Designing an antibody Fv against a DUF1904 protein

The target is a DUF1904 domain-containing protein from Fictibacillus arsenicus. The site is almost entirely helical and mixes charged, polar and hydrophobic side chains.

Target sequence: MPFIRFTGFNRETLEIFAPSLIEKIATIANIQKDTIKLELHKTEPLTQSPPSIEILIFPRDQQTFDSLSSLIYEILSKYGYTNVHIFFQLLSPLLYYKNGVSIDESIYFKKFNS

Starting Fv: VH: EVQLVESGGGLVQPGGSLRLSCAASGFTFSDYDMSWVRQAPGKGPEWVANILRAPSNTHYVDSVKGRFTISRDNAKNSLYLQMNSLRAEDTAVYYCARNDHGVFYFDYWGQGTLVTVSS VL: DIQMTQSPSSLSASVGDRVTVTCRASEFVYNDLNWYQQKPGKAPKVLIYAANFLQSGVPSRFSGSGSGTDFTLTISSLQPEDFATYYCQQDLTISGTFGQGTKLEIK

Co-folded model of the target and the binder:
């Protein structure tokens, strides 16, 4: 499910490490690789703005978010991105729709709790 | 200075059990993912198990899944590997290793503890 | 599973020589390739991560190059303490496959 939105980044640099990032995020978040969407968002900042990463994801424990943030920072710092702001937007499975059908919370919890 | 010290290795018969321990110091243990890596005589290293800083998030190589359990106690700065139903092919030096911030390479290793599984 | 093949399996060299060791991945691993040094009776020590980044405290005579499937570790001027076994490891996946090793011996 996660959408990962990069703002203030260079496309060519992101493409170098994107596959590695996808593989490791899938492991940490315990999800399938093909559900991860990486997006480059082009903006025109009106104020001084650091590069940022917005992560739209279903709820997880705090330690998972800490691990995801550390991974992303570690990879990015190798490519010169050391002042990056990372933040999460928590989505509800009940309000997430695919092909007009919501992902029911009971189906979601059955899959991960059974 | 980062230090990792393994203990609990020894000689055991096939089907037996051992519990390995690793004492960590010189870094904030609870901030790091940890792994066990083994090396059979004359062979290259093989990753065995990983536990994230979120301790319920664990991963295993297929050959040990269901037999080995990785765990950690952040209050004691300790990593553990419970090894059950041991087989001859589990004979190796077992290393405690630190993963660098969610990546899968090992930036610090202990000196290892020898596990020998033999009749 | 991603297989890592090192070449040569062993080599002999003299102090001061330039030495190269190669590693080939069976699948594309991008820049997720690390190099380790191991001396007898000791744990491996990481030298190079992400194909070409030198780990802190490792002498600058060590360097890594390559991407994708073909990678090289170079020692520019061999020192007595460099005689060891060298391993490559892919870390694209958590299984973190190592090569079989290259033993570097004194001539």

Binder residues carry the prefix H: for the heavy chain or L: for the light chain, and target residues have none. Numbering runs sequentially along each chain. All structures, and all verdicts on whether a change helps or harms binding, come from computation rather than experiment. Each round is compared with the baseline, the best design up to that point.

1. We begin with H:Asp33Tyr and H:Asp100Ala. H:Asp33 only grazes Ser67, while H:Asp100, in CDR-H3, sits near the like-charged Glu74. The pair is predicted to be neutral, and the baseline stands. The tyrosine packs against Ile28 and Ser67 and the alanine makes no steady contact, but H:Arg53 loses its backbone hydrogen bond to Gln63. Gains and losses may cancel.

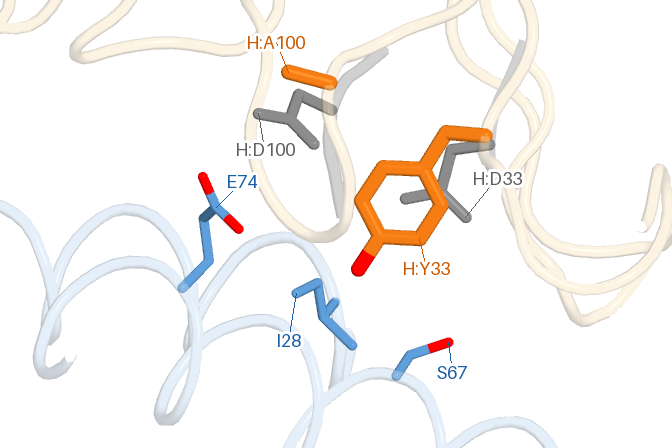
H:Asp33Tyr and H:Asp100Ala with Ile28, Ser67 and Glu74, showing old side chains in gray, new ones in orange and target residues in blue. These views use one predicted model apiece and draw its polar contacts as dashes; the text counts only contacts that most of the models share.

2. This round combines H:Ala54Met, L:Ala50Asp and L:Leu92Ile. The original residues pack against Gln63, against Lys78, and against Ser20 and Glu23, respectively. Predicted affinity decreases sharply. No reliable pose emerges, so there are no new contacts to read. The alanine positions may lack room for larger groups, or isoleucine's branching may fit poorly.

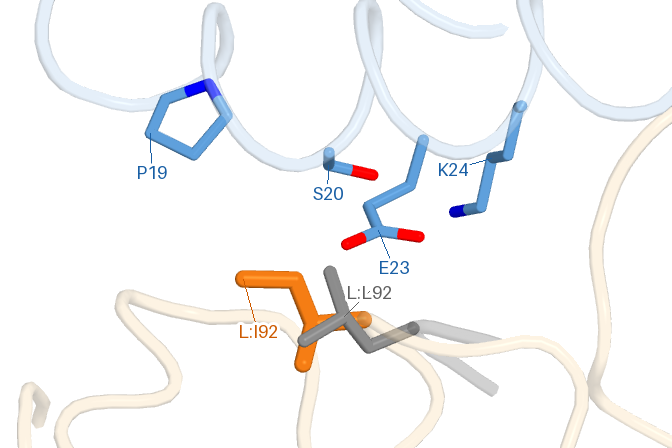
L:Leu92Ile beside Pro19, Ser20, Glu23 and Lys24.

3. Next come H:Arg53Gln, L:Asp32Glu and L:Ile94Thr. H:Arg53 lies against Asp66 and Ser67 and hydrogen bonds to Ser70 and Gln63. L:Asp32 makes a hydrogen bond to Ser20 and a salt bridge with Lys24, and L:Ile94 rests on Thr27. The variant scores far below the baseline, and its placement is uncertain. Removing a positive charge near Asp66, lengthening the aspartate and shrinking the isoleucine are all plausible causes.

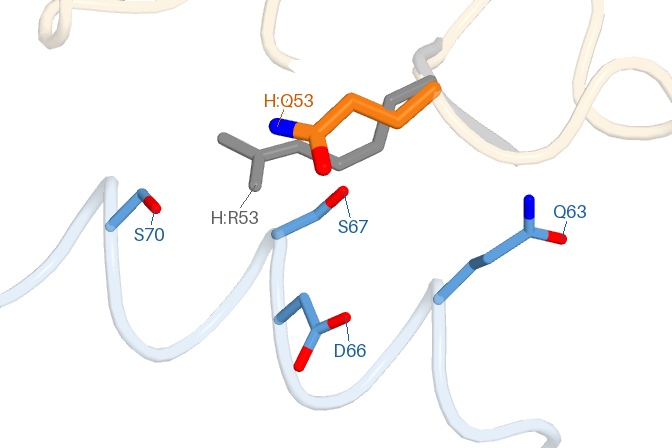
H:Arg53Gln, superimposed on the baseline pose, with Gln63, Asp66, Ser67 and Ser70.

4. H:Asp31Ser alters a CDR-H1 residue with no steady target contact. Predicted affinity is essentially unchanged, and the aspartate stays. The serine also makes no lasting contact, which probably explains the indifference, although H:Ala54 slips off Gln63 and L:Ile94 off Thr27.

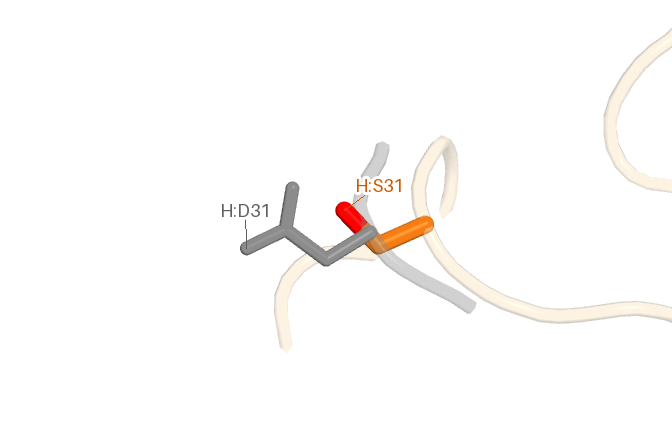
H:Asp31Ser, with no target residue close enough to draw.

5. Now consider H:Asp33Gln, H:Arg53Tyr and L:Tyr49Trp. These replace the glancing contact with Ser67, the arginine that spans Gln63 to Ser70, and a framework tyrosine lying against Lys78. The combination is predicted to be deleterious and gives no dependable pose. As in round 3, losing the arginine near Asp66 is a candidate cause, but again other changes accompany it.

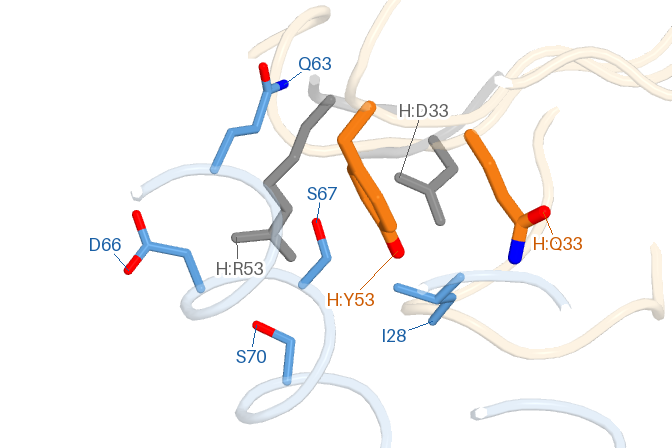
H:Arg53Tyr and H:Asp33Gln with Ile28, Gln63, Asp66, Ser67 and Ser70.

6. The light chain takes L:Tyr49Arg, L:Phe53Asp and L:Asp91Asn. Both aromatic residues pack against Lys78, and L:Asp91 hydrogen bonds to Lys24 through its backbone. This design scores level with the baseline and is not adopted. The new arginine only brushes Glu74, and the new aspartate only brushes Lys78, so the two rings seem dispensable in this combination. The asparagine keeps the bond to Lys24, as one would expect of a main-chain interaction.

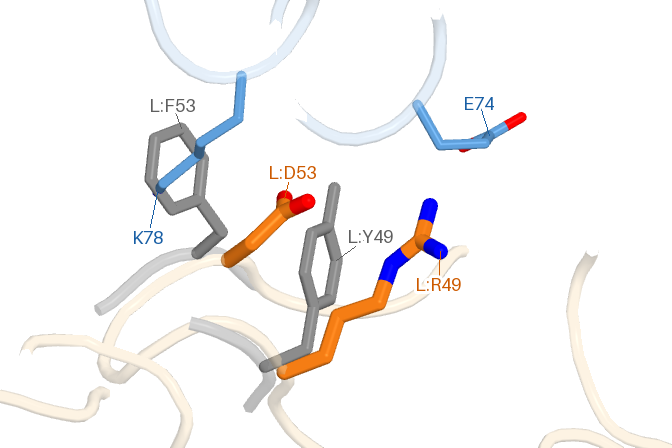
L:Tyr49Arg and L:Phe53Asp near Glu74 and Lys78.

7. Here H:Phe104Arg and L:Phe53Tyr accompany L:Asp91Asn. H:Phe104 covers Lys24 and Thr27, L:Phe53 leans on Lys78, and L:Asp91 has its backbone bond to Lys24. The modelled interface deteriorates severely, leaving no trustworthy pose. Since round 6 tolerated the asparagine and a more drastic change at L:Phe53, suspicion falls on the arginine, which would swap a hydrophobic ring for a positive charge beside Lys24.

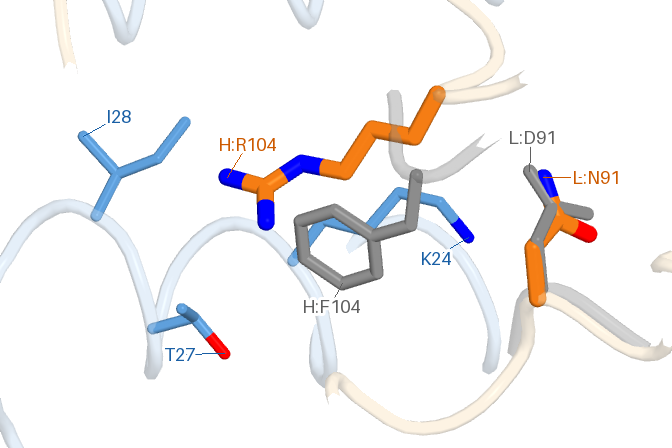
H:Phe104Arg and L:Asp91Asn, superimposed on the baseline pose, with Lys24, Thr27 and Ile28.

8. L:Asp32Gln is a single change to the CDR-L1 partner of Ser20 and Lys24. It is predicted to be strongly deleterious, and the Fv has no well-defined position on the target. Glutamine can still hydrogen bond, but it is longer and uncharged. The likely cost is the salt bridge, perhaps along with the geometry needed at Ser20.

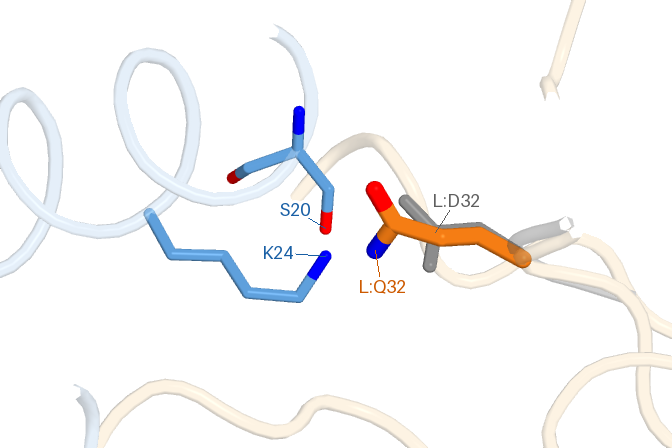
L:Asp32Gln, superimposed on the baseline pose, with Ser20 and Lys24.

9. L:Tyr30Leu and L:Leu92Arg change the residues that pack against Pro19 and against Ser20 and Glu23, respectively. Together they score well below the baseline, by a large margin, with no convincing pose. Aromatic rings stack well on proline, and leucine may be a poor substitute. The arginine could in principle pair with Glu23, but it also brings positive charge near Lys24.

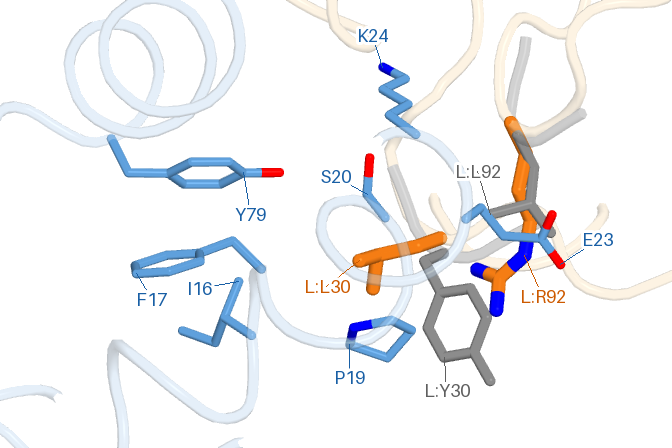
L:Leu92Arg and L:Tyr30Leu with nearby target residues, including Pro19, Ser20, Glu23 and Lys24.

10. L:Asn52Asp adds a negative charge in CDR-L2, where the asparagine has no persistent target contact. The modelled interface holds steady, and the starting design remains the baseline. The aspartate finds no partner either, so its charge probably has little to act on.

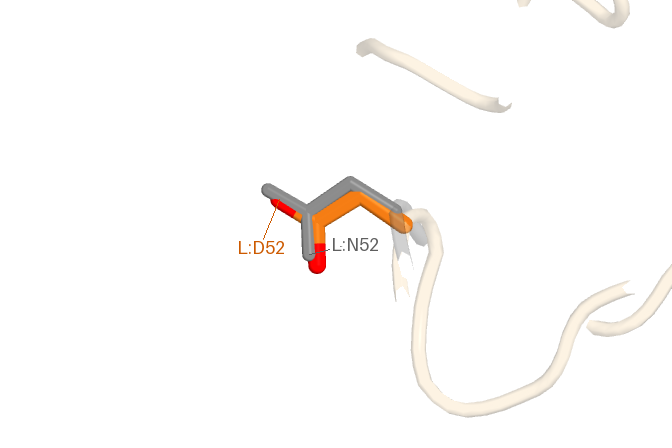
L:Asn52Asp, with no target residue within drawing range.

11. CDR-H3 receives H:His101Ser, H:Val103Leu and H:Phe104Trp. The histidine skims Ser70, Leu71 and Glu74, the valine packs against Lys24, and the phenylalanine against Lys24 and Thr27. Predicted affinity increases, and all three changes enter the baseline. The serine packs against Glu74 and hydrogen bonds to it. The leucine reaches Ile75 and Lys78 as well as Lys24, while tryptophan keeps the old ring's partners. Larger hydrophobic groups probably fill the space between the helices better, though the credit cannot be divided.

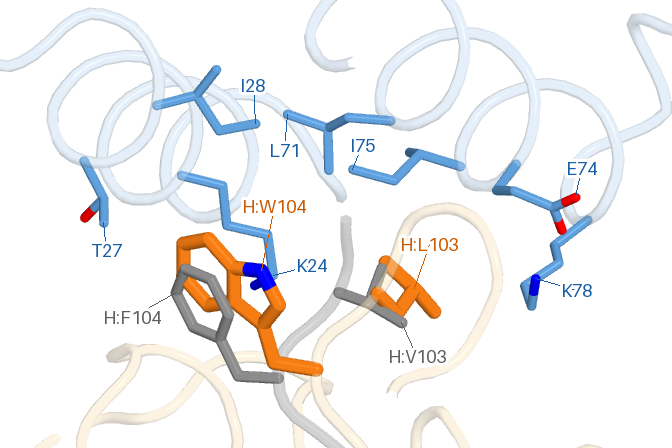
H:Val103Leu and H:Phe104Trp with target residues including Lys24, Thr27, Ile75 and Lys78.

12. L:Asp32Leu puts a hydrophobic side chain of similar shape in place of the aspartate bonded to Ser20 and Lys24. Predicted affinity decreases steeply, and no pose is reliable. Leucine's side chain can form neither bond. Taken with round 8, this suggests that the position depends on a carboxylate, which neither general polarity nor similar shape replaces.

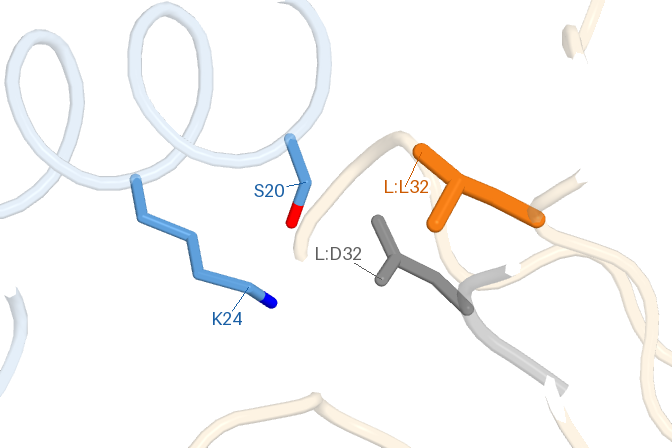
L:Asp32Leu beside Ser20 and Lys24.

13. Two leucines change in H:Leu103Met and L:Leu92Val. The first packs against Lys24, Ile75 and Lys78, the second against Ser20 and Glu23. The pair is predicted to be highly deleterious, and the binding mode is unresolved. Both replacements remain hydrophobic, so shape may be the issue: methionine is more flexible, and valine is shorter and branches nearer the backbone.

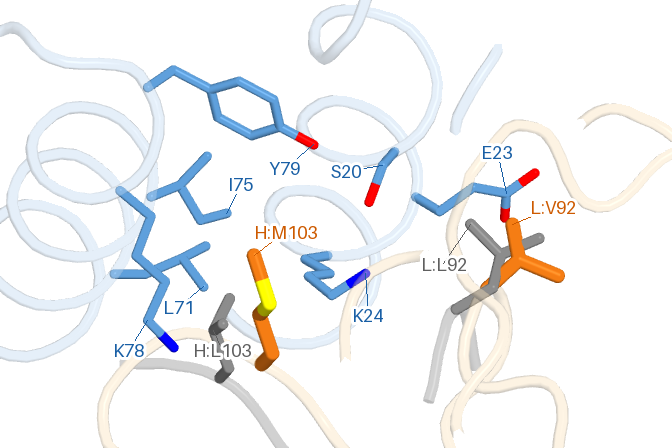
H:Leu103Met and L:Leu92Val with target residues including Ser20, Glu23, Lys24, Ile75 and Lys78.

14. This round applies H:Asp100Ser, L:Asp32Gly and L:Leu92Val. The first aspartate lies near Glu74, the second bonds to Ser20 and Lys24, and the leucine contacts Ser20 and Glu23. The result scores far below the baseline and lacks a credible pose. Judging by rounds 8 and 12, removing L:Asp32 could be explanation enough, so we learn little about the other changes.

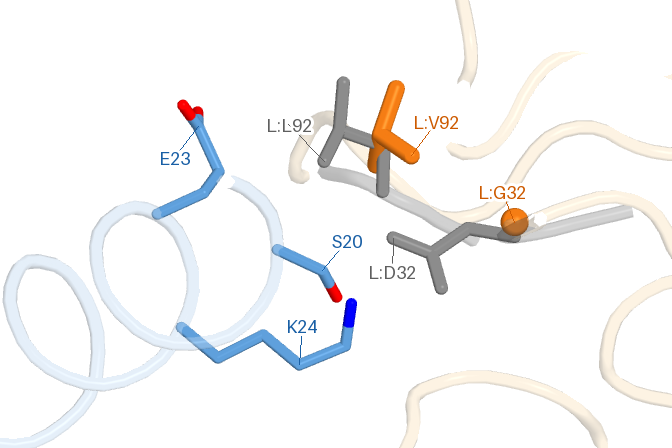
L:Leu92Val and L:Asp32Gly, superimposed on the baseline pose, with Ser20, Glu23 and Lys24.

15. H:Asp100Thr alone replaces the acidic residue near Glu74. The change is predicted to be beneficial and is carried forward. Threonine makes no steady target contact. H:Leu103 gains packing on Glu74 and loses it on Lys78, and H:Ser101 loses its hydrogen bond to Glu74. Relief of charge repulsion is a plausible reason for the gain. Alanine also removed that charge in round 1 without a net benefit, but it came with another change and an earlier CDR-H3.

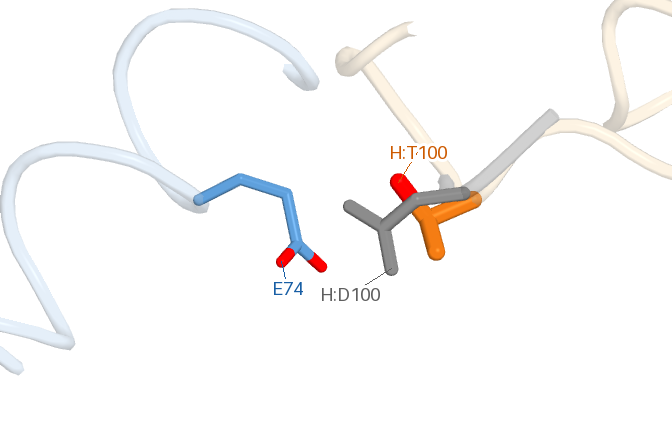
H:Asp100Thr near Glu74.

16. We turn to H:Gly102Tyr and H:Leu103Val. The glycine makes only marginal contact with Leu71, and the leucine now packs against Lys24 and Glu74. The modelled interface deteriorates greatly. Tyrosine packs against Ser70, Leu71 and Glu74, but valine merely grazes Glu74 and Lys78. Elsewhere, H:Arg53 loses its hydrogen bond to Ser70 and L:Thr93 its packing on Glu23. The ring may displace its neighbours, while valine surrenders the leucine's reach.

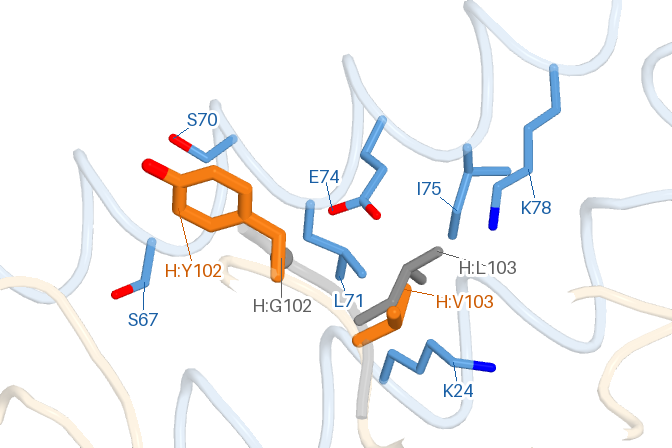
H:Gly102Tyr and H:Leu103Val with target residues including Lys24, Ser70, Leu71, Glu74 and Lys78.

17. The changes here are L:Asn31Phe and L:Phe53Ile. The asparagine lightly touches Ile16 and Tyr79, and the original phenylalanine packs against Lys78. The modelled interface improves, and both changes join the baseline. L:Phe31 packs against Phe17, Ser20, Ile75, Lys78 and Tyr79, while L:Ile53 maintains contact with Lys78. That lysine loses its packing with L:Tyr49 but gains hydrogen bonds with L:Asn52 and the backbone of L:Ala50. Covering a largely hydrophobic patch with a ring seems a likely benefit, although neither change is tested alone.

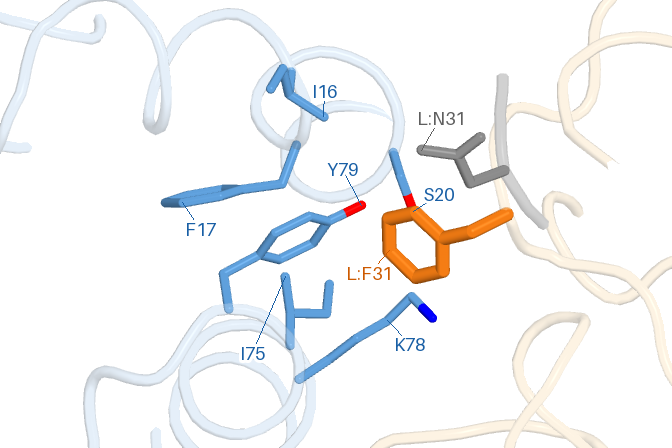
L:Asn31Phe among Ile16, Phe17, Ser20, Ile75, Lys78 and Tyr79.

18. H:Gly102Lys is paired with L:Ile94Leu. The glycine sits at the edge of contact with Ser70, Leu71 and Glu74, and the isoleucine rests on Thr27. Predicted affinity decreases by a large amount, so the baseline is kept. Lysine packs against Glu74 and forms a salt bridge with it, leucine retains Thr27, and H:Arg53 loses its packing on Asp66. These contacts do not readily explain the drop. With round 16 in mind, the loop may need glycine's small size or backbone freedom.

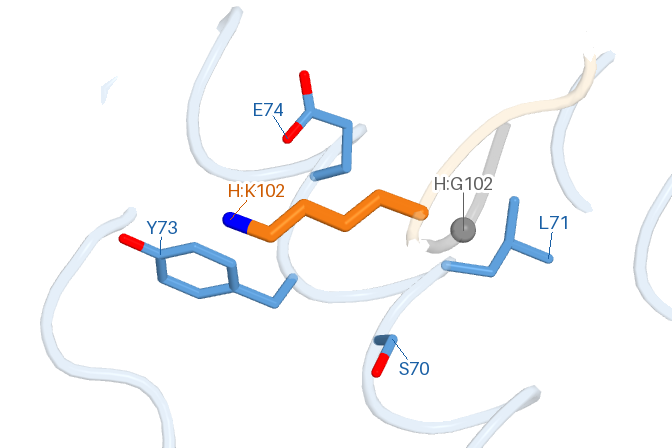
H:Gly102Lys with Ser70, Leu71, Tyr73 and Glu74.

The best design overall is the one from round 17. It carries H:Asp100Thr, H:His101Ser, H:Val103Leu, H:Phe104Trp, L:Asn31Phe and L:Phe53Ile. It scores far above the starting Fv, and its interface is predicted with confidence.

Final Fv: VH: EVQLVESGGGLVQPGGSLRLSCAASGFTFSDYDMSWVRQAPGKGPEWVANILRAPSNTHYVDSVKGRFTISRDNAKNSLYLQMNSLRAEDTAVYYCARNTSGLWYFDYWGQGTLVTVSS VL: DIQMTQSPSSLSASVGDRVTVTCRASEFVYFDLNWYQQKPGKAPKVLIYAANILQSGVPSRFSGSGSGTDFTLTISSLQPEDFATYYCQQDLTISGTFGQGTKLEIK

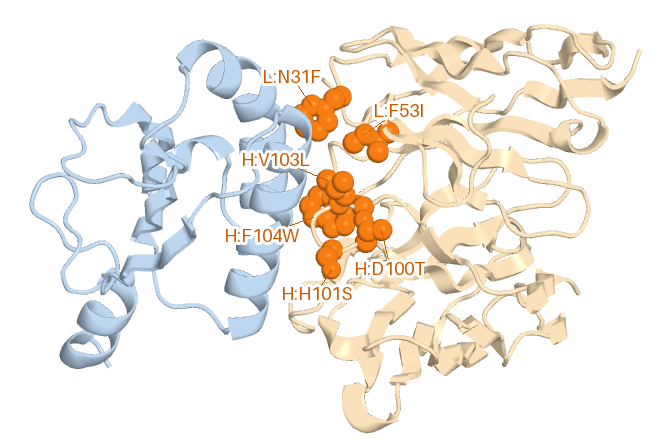
The final complex, with the target in pale blue, the binder in pale orange and side chains that differ from the start as orange spheres.

What does this target want from a binder? The predictions most clearly favor an aspartate at L:32, paired with Ser20 and Lys24, and an uncharged threonine over aspartate at H:100, near Glu74. From changes made in groups, they also favor hydrophobic packing: phenylalanine at L:31 against the patch around Phe17, Ile75 and Tyr79, tryptophan at H:104 over Lys24, Thr27 and Ile28, and leucine at H:103, which ends up against Glu74. Lys78 accepts both packing and hydrogen bonds from CDR-L2.

The predictions also favor keeping H:Arg53, which forms a salt bridge with Asp66 in the final model, L:Leu92 against Ser20 and Glu23, and L:Tyr30 on Pro19, though these are only ever changed alongside other residues. On similarly shared evidence, they disfavor a large side chain at H:102 and a positive charge at H:104, even where such a change adds a contact or seems to offer a new polar partner.